# Mutating a helical minibinder against NifW

A phenylalanine, surrounded by hydrophobic side chains with charged ones beyond them, marks this binding site on NifW, the nitrogenase-stabilizing/protective protein of Pseudomonadota.

Target sequence: MFDFDADLEDDISELEGAEDFLNYFAIPFDQTIVHAYRLHILQRFHDDIVKVATPPEEESERKALYTKLLTKAYQTFVDSDPKTEKVLQIYKSMDQDAAPAFVPLSDLIK

Starting binder sequence: HLTRRERRRRRFERLSPAERRERRRAAMRIMIRILAALMLRIAQEYGGDPGSPFYQGIERRREAAQ

The 66-residue binder lays its second helix across that residue, target Phe21, while its first and third helices contact the flanks. Each mutant is compared with the template, the best design so far. All binding outcomes here come from scoring the interfaces of predicted structures, with nothing measured.

## R23D and L38W

R23D with L38W is predicted to diminish binding. Binder Arg23 only grazes target Phe4, but Leu38 fits against target Glu16, Gly17, Phe21 and Leu42. Tryptophan may be too bulky there, although the mutant gives no reliable pose to check.

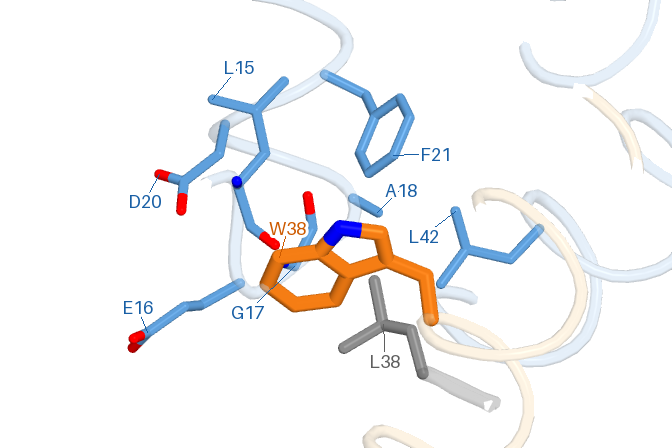
L38W overlaid on the template's pose, with the old side chain gray, the new one orange and target residues, including Phe21 and Leu42, blue. Throughout, dashed lines are the polar contacts of just the one model drawn; the discussion ignores those that don't recur across predictions.

## R11N and A27R

With R11N and A27R, predicted binding is essentially unchanged, so the template stays. Both original residues touch NifW only lightly. The new binder Arg27 packs against target Arg62, where repulsion may offset the added contact. The pose shifts, and binder Met31 leaves target Phe21.

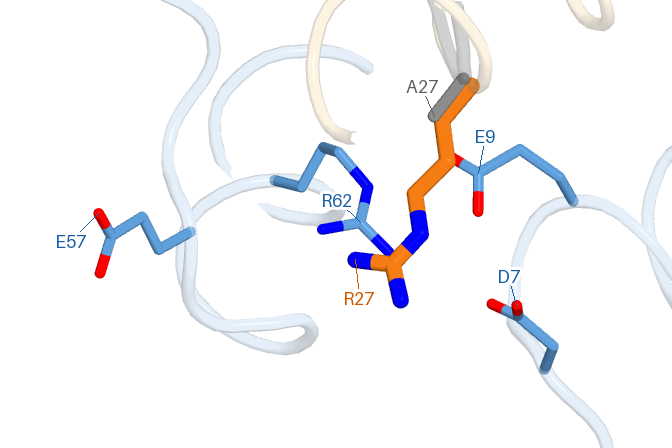
A27R near target Glu9 and Arg62, with the old binder overlaid on the new pose.

## R23V and Y46E

The mutant carrying R23V and Y46E ranks higher and becomes the template. Binder Tyr46 hydrogen-bonds to target Arg38, whereas Glu46 forms a salt bridge with it. Since binder Val23 makes no consistent contact, the charge pair is the likelier cause, though neither mutation is tested alone.

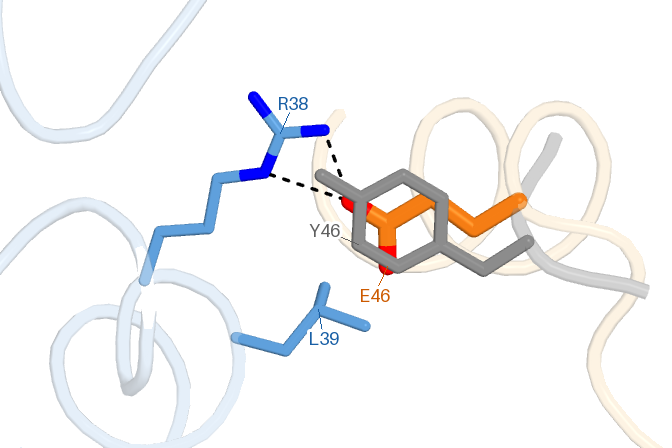
Y46E beside target Arg38 and Leu39, with the old binder overlaid on the new pose.

## I30R

I30R is predicted to be deleterious. Arginine keeps isoleucine's contact with target Glu9 and adds a salt bridge to Asp10. Elsewhere, however, binder Arg25, Phe54 and Ile58 lose packing, which may outweigh that gain.

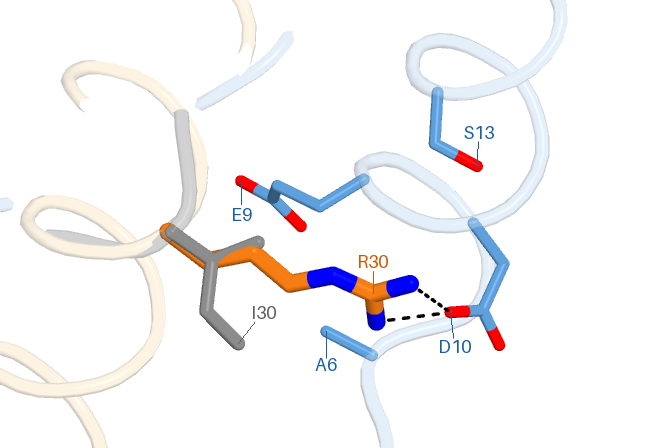
I30R beside target Glu9 and Asp10.

## E46D

Predicted affinity decreases with E46D. Either acid forms a salt bridge with target Arg38, so the contacts offer no clear explanation. Glutamate's extra methylene may allow better geometry.

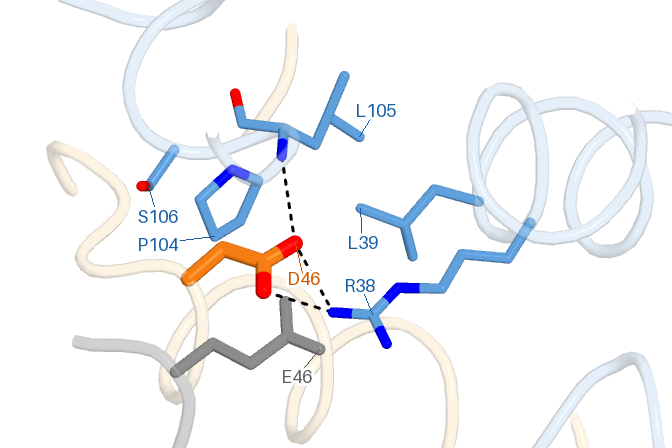
E46D beside target Arg38 and Leu39.

## R8V and I42H

Combining R8V and I42H gives a mutant that ranks lower and has no dependable pose. Valine cannot reproduce binder Arg8's salt bridges to target Asp7 and Asp10. Histidine brings a polar ring where binder Ile42 meets target Leu39. Either could be responsible.

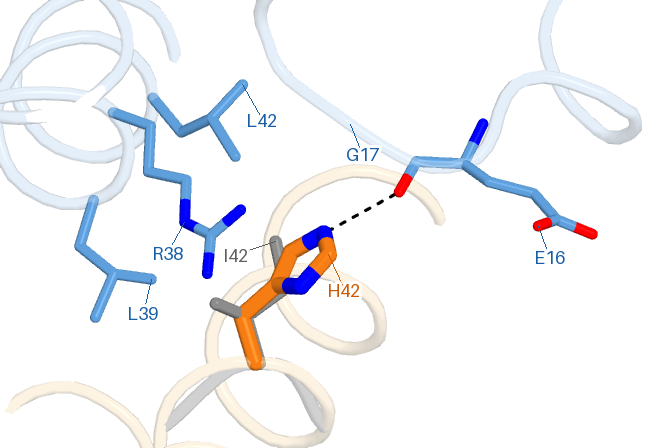
I42H near target Arg38, Leu39 and Leu42.

## I34M and L38Q

With I34M and L38Q, predicted binding is sharply reduced, and the pose is uncertain. In the template, Ile34 rests on target Ser13, and Leu38 covers target Phe21 and Leu42. Burying a polar amide against that hydrophobic pair is plausibly costly, though the methionine may contribute.

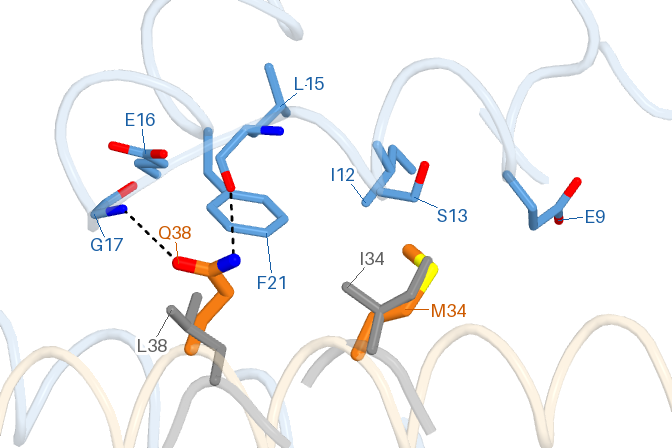
L38Q and I34M near target Ser13, Glu16 and Phe21.

## R8E and R61L

R8E plus R61L is predicted to be strongly deleterious, with no trustworthy pose. Binder Arg8 normally pairs with target Asp7 and Asp10, which glutamate would probably repel. Leucine, meanwhile, cannot replace binder Arg61's salt bridge to target Asp47.

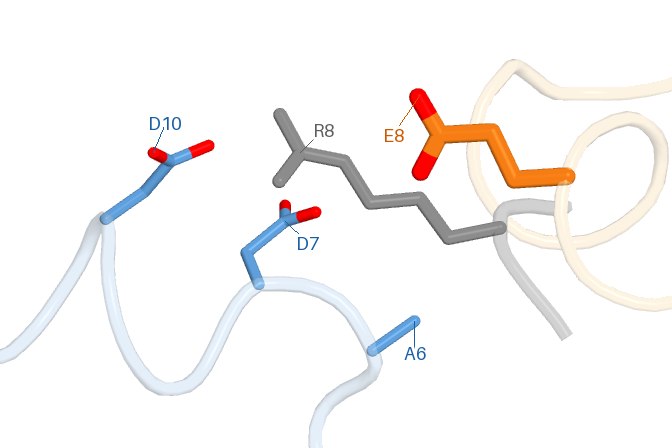
R8E overlaid on the template's pose near target Asp7 and Asp10.

## R5I and L38P

The R5I and L38P mutant ranks far lower and cannot be placed reliably. Binder Arg5 contacts target Asp5, but position 38 is the stronger suspect. Proline lacks both leucine's reach and a backbone amide hydrogen, so it may distort the main binding helix.

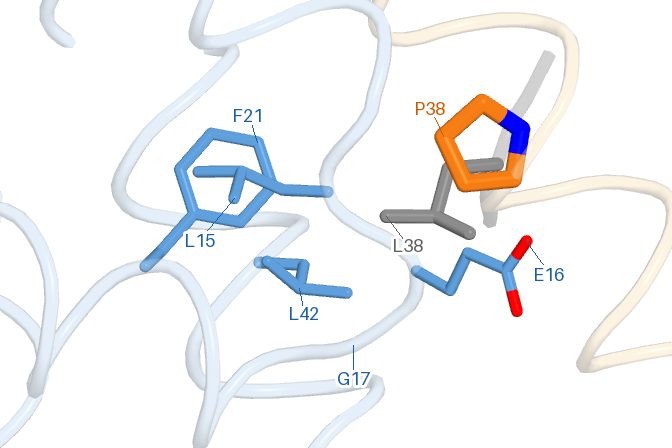
L38P overlaid on the template's pose near target Phe21 and Leu42.

## M39L and F54M

Together, M39L and F54M are predicted to diminish binding. Binder position 39 loses target His46. Binder Phe54 spans target Leu39, His40 and Gln43, while methionine retains only His40, suggesting that a broad ring covers this surface better.

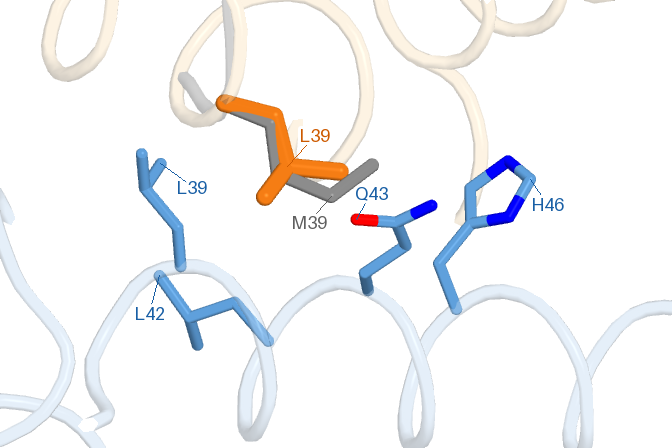
M39L among target Leu39, Leu42, Gln43 and His46.

## R24G

R24G is predicted to boost binding and is carried forward. Binder Arg24 lies against target Pro56 and Glu57, which glycine hardly reaches. Removing the side chain may let neighbors settle: binder Arg20 gains target Glu57, and binder Met28 trades target Arg62 for hydrophobic Ile49 and Leu65.

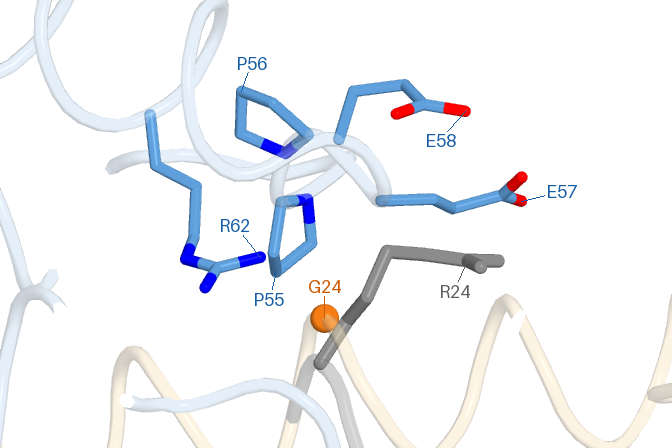
R24G beside target Pro55, Pro56 and Glu57.

## M39L and I42R

Pairing M39L with I42R decreases predicted affinity. This time binder position 39 keeps its partners, and binder Arg42 adds a salt bridge and a backbone hydrogen bond with target Glu16. The cost may lie elsewhere, as binder Met28, Ile30 and Met31 lose target Leu65, Glu9 and Phe21, respectively.

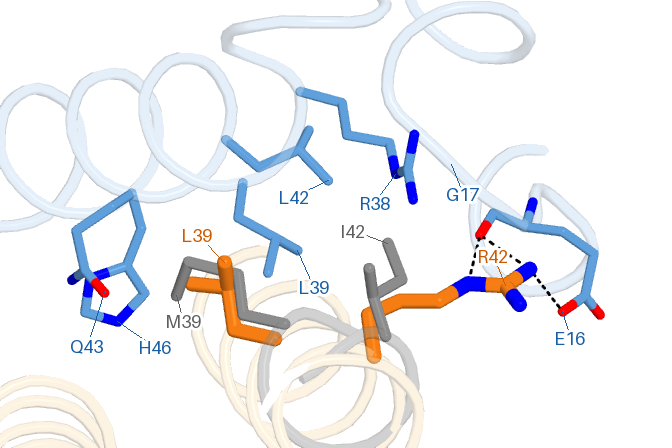
M39L and I42R near target Glu16, Leu39 and His46.

## R11I and I30R

With R11I and I30R, predicted binding is improved, and both enter the template. Binder position 11 exchanges a salt bridge to target Asp3 for hydrophobic packing on Phe4, while binder Arg30 again pairs with target Asp10. Because I30R alone ranks lower on an earlier template, the gain may come from Ile11 or from the arginine's altered surroundings.

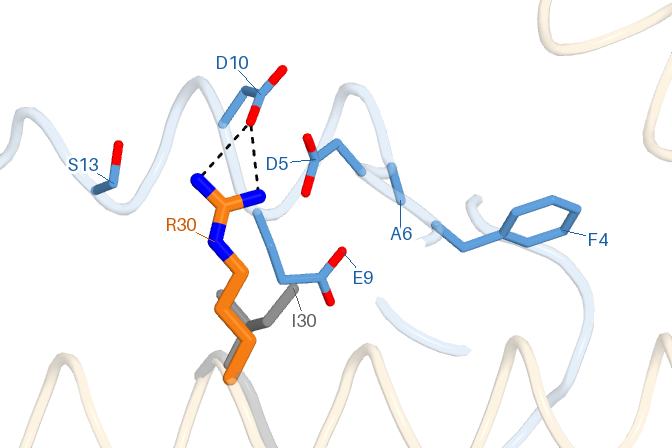
I30R near target Asp5, Glu9 and Asp10.

## R21K and L35Y

R21K with L35Y is predicted to diminish binding greatly. Binder position 21 remains peripheral. Binder Tyr35 keeps leucine's contacts with target Phe21, Phe45 and His46 and adds Leu42, but its bulk and hydroxyl probably suit this largely nonpolar pocket poorly.

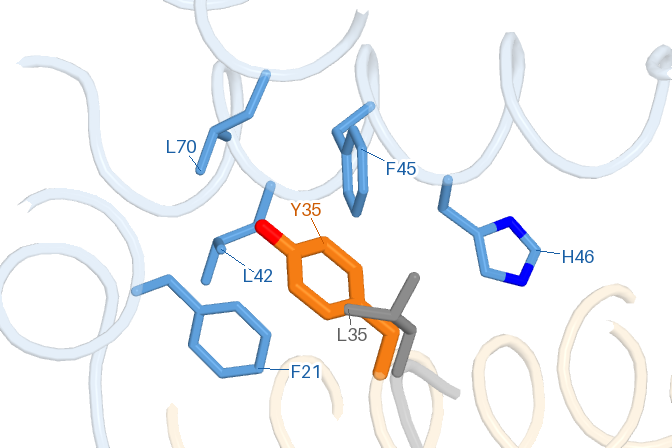
L35Y among target Phe21, Phe45 and His46, with the old binder overlaid on the new pose.

## R5K

R5K is predicted to be neutral and is not kept. Lysine still touches target Asp7 but lacks arginine's salt bridges to Asp7 and Asp11, suggesting that these add little.

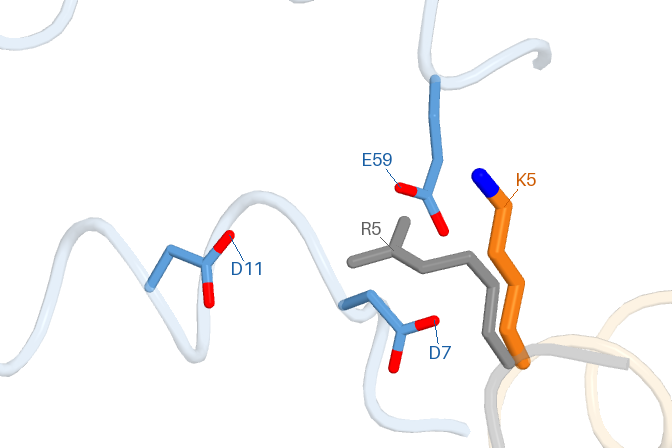
R5K near target Asp7 and Asp11.

## I11M and G24W

I11M and G24W together rank lower. Binder position 11 loses its hold on target Phe4. Binder Trp24 hydrogen-bonds to the backbone of target Glu57 and touches Glu59 and Arg62, yet binder Arg8, Arg9 and Phe12 lose contacts. Either mutation may unsettle the first helix.

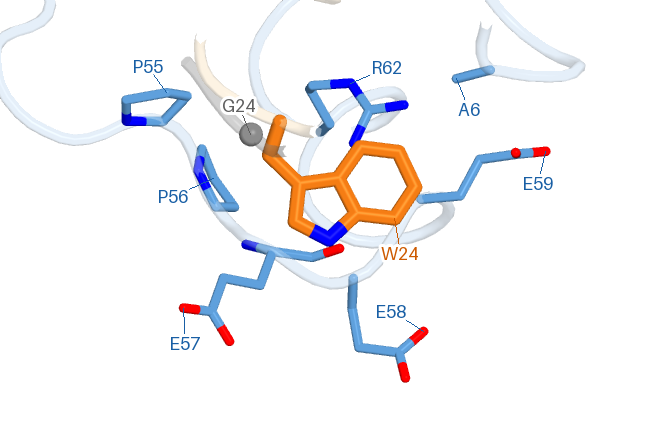
G24W near target Glu57, Glu59 and Arg62.

## R20D

Predicted affinity decreases steeply with R20D. Both side chains contact target Glu57, but aspartate puts a negative charge beside it, making repulsion the likely cause. The binder's first helix also loses interactions with target Asp5 and Asp7.

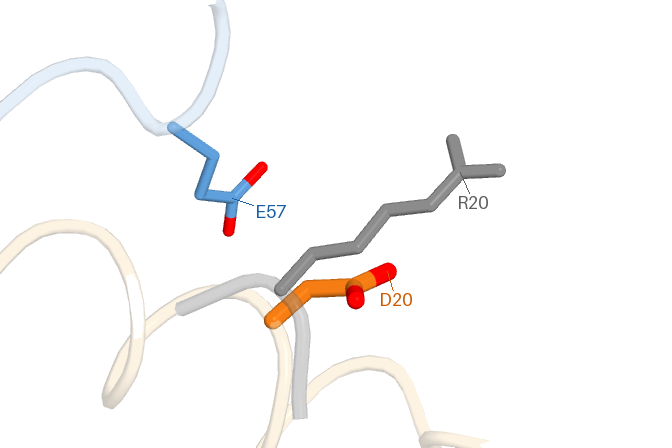
R20D beside target Glu57.

## G48M

G48M is predicted to be strongly beneficial and joins the template. In this binder loop, glycine has no stable target partner, and methionine merely brushes target Leu39. So light a contact does not explain so large a gain.

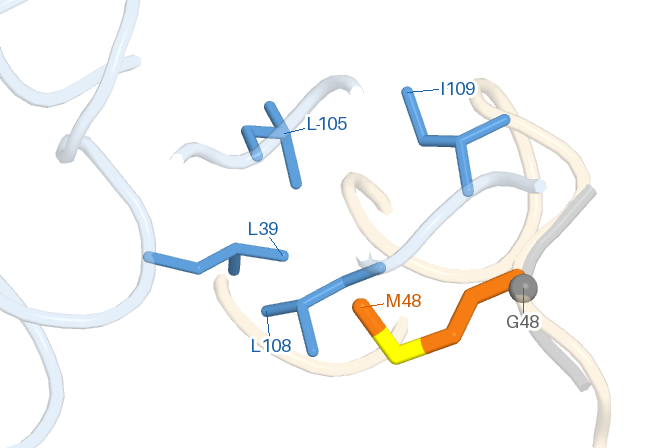
G48M near target Leu39, Leu105, Leu108 and Ile109, with the old binder overlaid on the new pose.

## M31Y and R61D

With M31Y and R61D, predicted binding is greatly reduced. Binder Tyr31 keeps methionine's partners, target Ile12, Phe21, Phe45, Ile49 and Tyr66, but may crowd them. Binder Asp61 hydrogen-bonds to target His46 while giving up arginine's salt bridge to Asp47. The two effects cannot be separated.

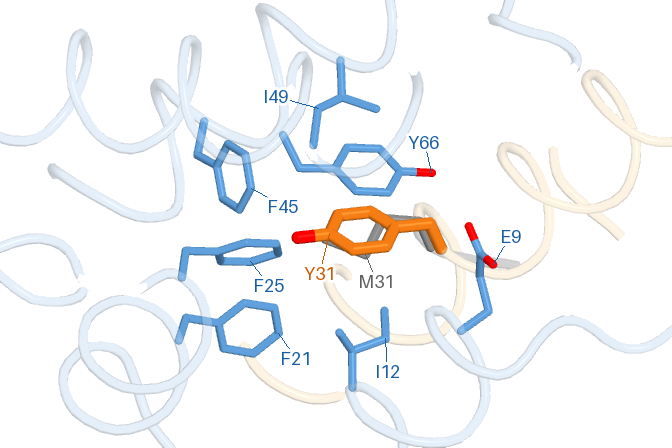
M31Y among target Ile12, Phe21, Phe45, Ile49 and Tyr66.

## What NifW wants from a binder

The best design carries R11I, R23V, R24G, I30R, Y46E and G48M. It ranks far higher than the start, and its interface is predicted with confidence.

Final binder sequence: HLTRRERRRRIFERLSPAERREVGRAAMRRMIRILAALMLRIAQEEGMDPGSPFYQGIERRREAAQ

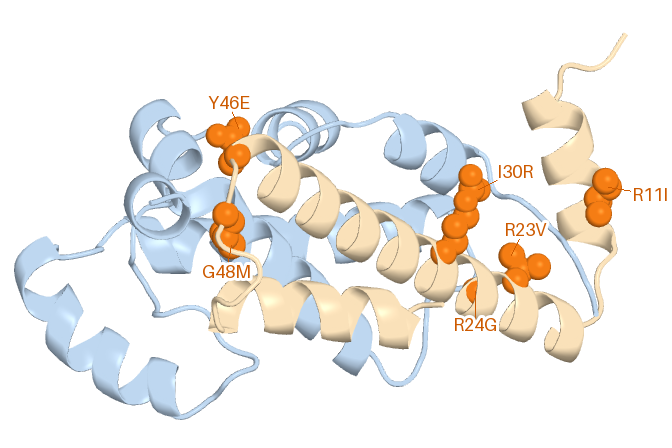
The final complex, with the target pale blue, the binder pale orange and side chains that differ from the start as orange spheres.

The predictions favor a nonpolar, nonaromatic stripe on the binder's second helix. Met31, Leu35 and Leu38 surround target Phe21, flanked by binder Met28, Ile32, Ile34, Met39 and Ile42. Beyond this stripe, binder Ile11 covers target Phe4, and binder Phe54 covers target Leu39 and His40.

At the rim, they favor complementary charges: binder Glu46, rather than aspartate, for target Arg38, and arginines at binder positions 8, 20 and 61 for target Asp7 and Asp10, Glu57, and Asp47, respectively. Glycine is preferred at binder position 24 and methionine at 48, while Arg30 is favored only in combination.

The predictions argue against bulky rings, polar groups or proline in the stripe, although that evidence comes from paired mutations. They also disfavor acids facing the target's acids, and new contacts that come at the expense of existing packing.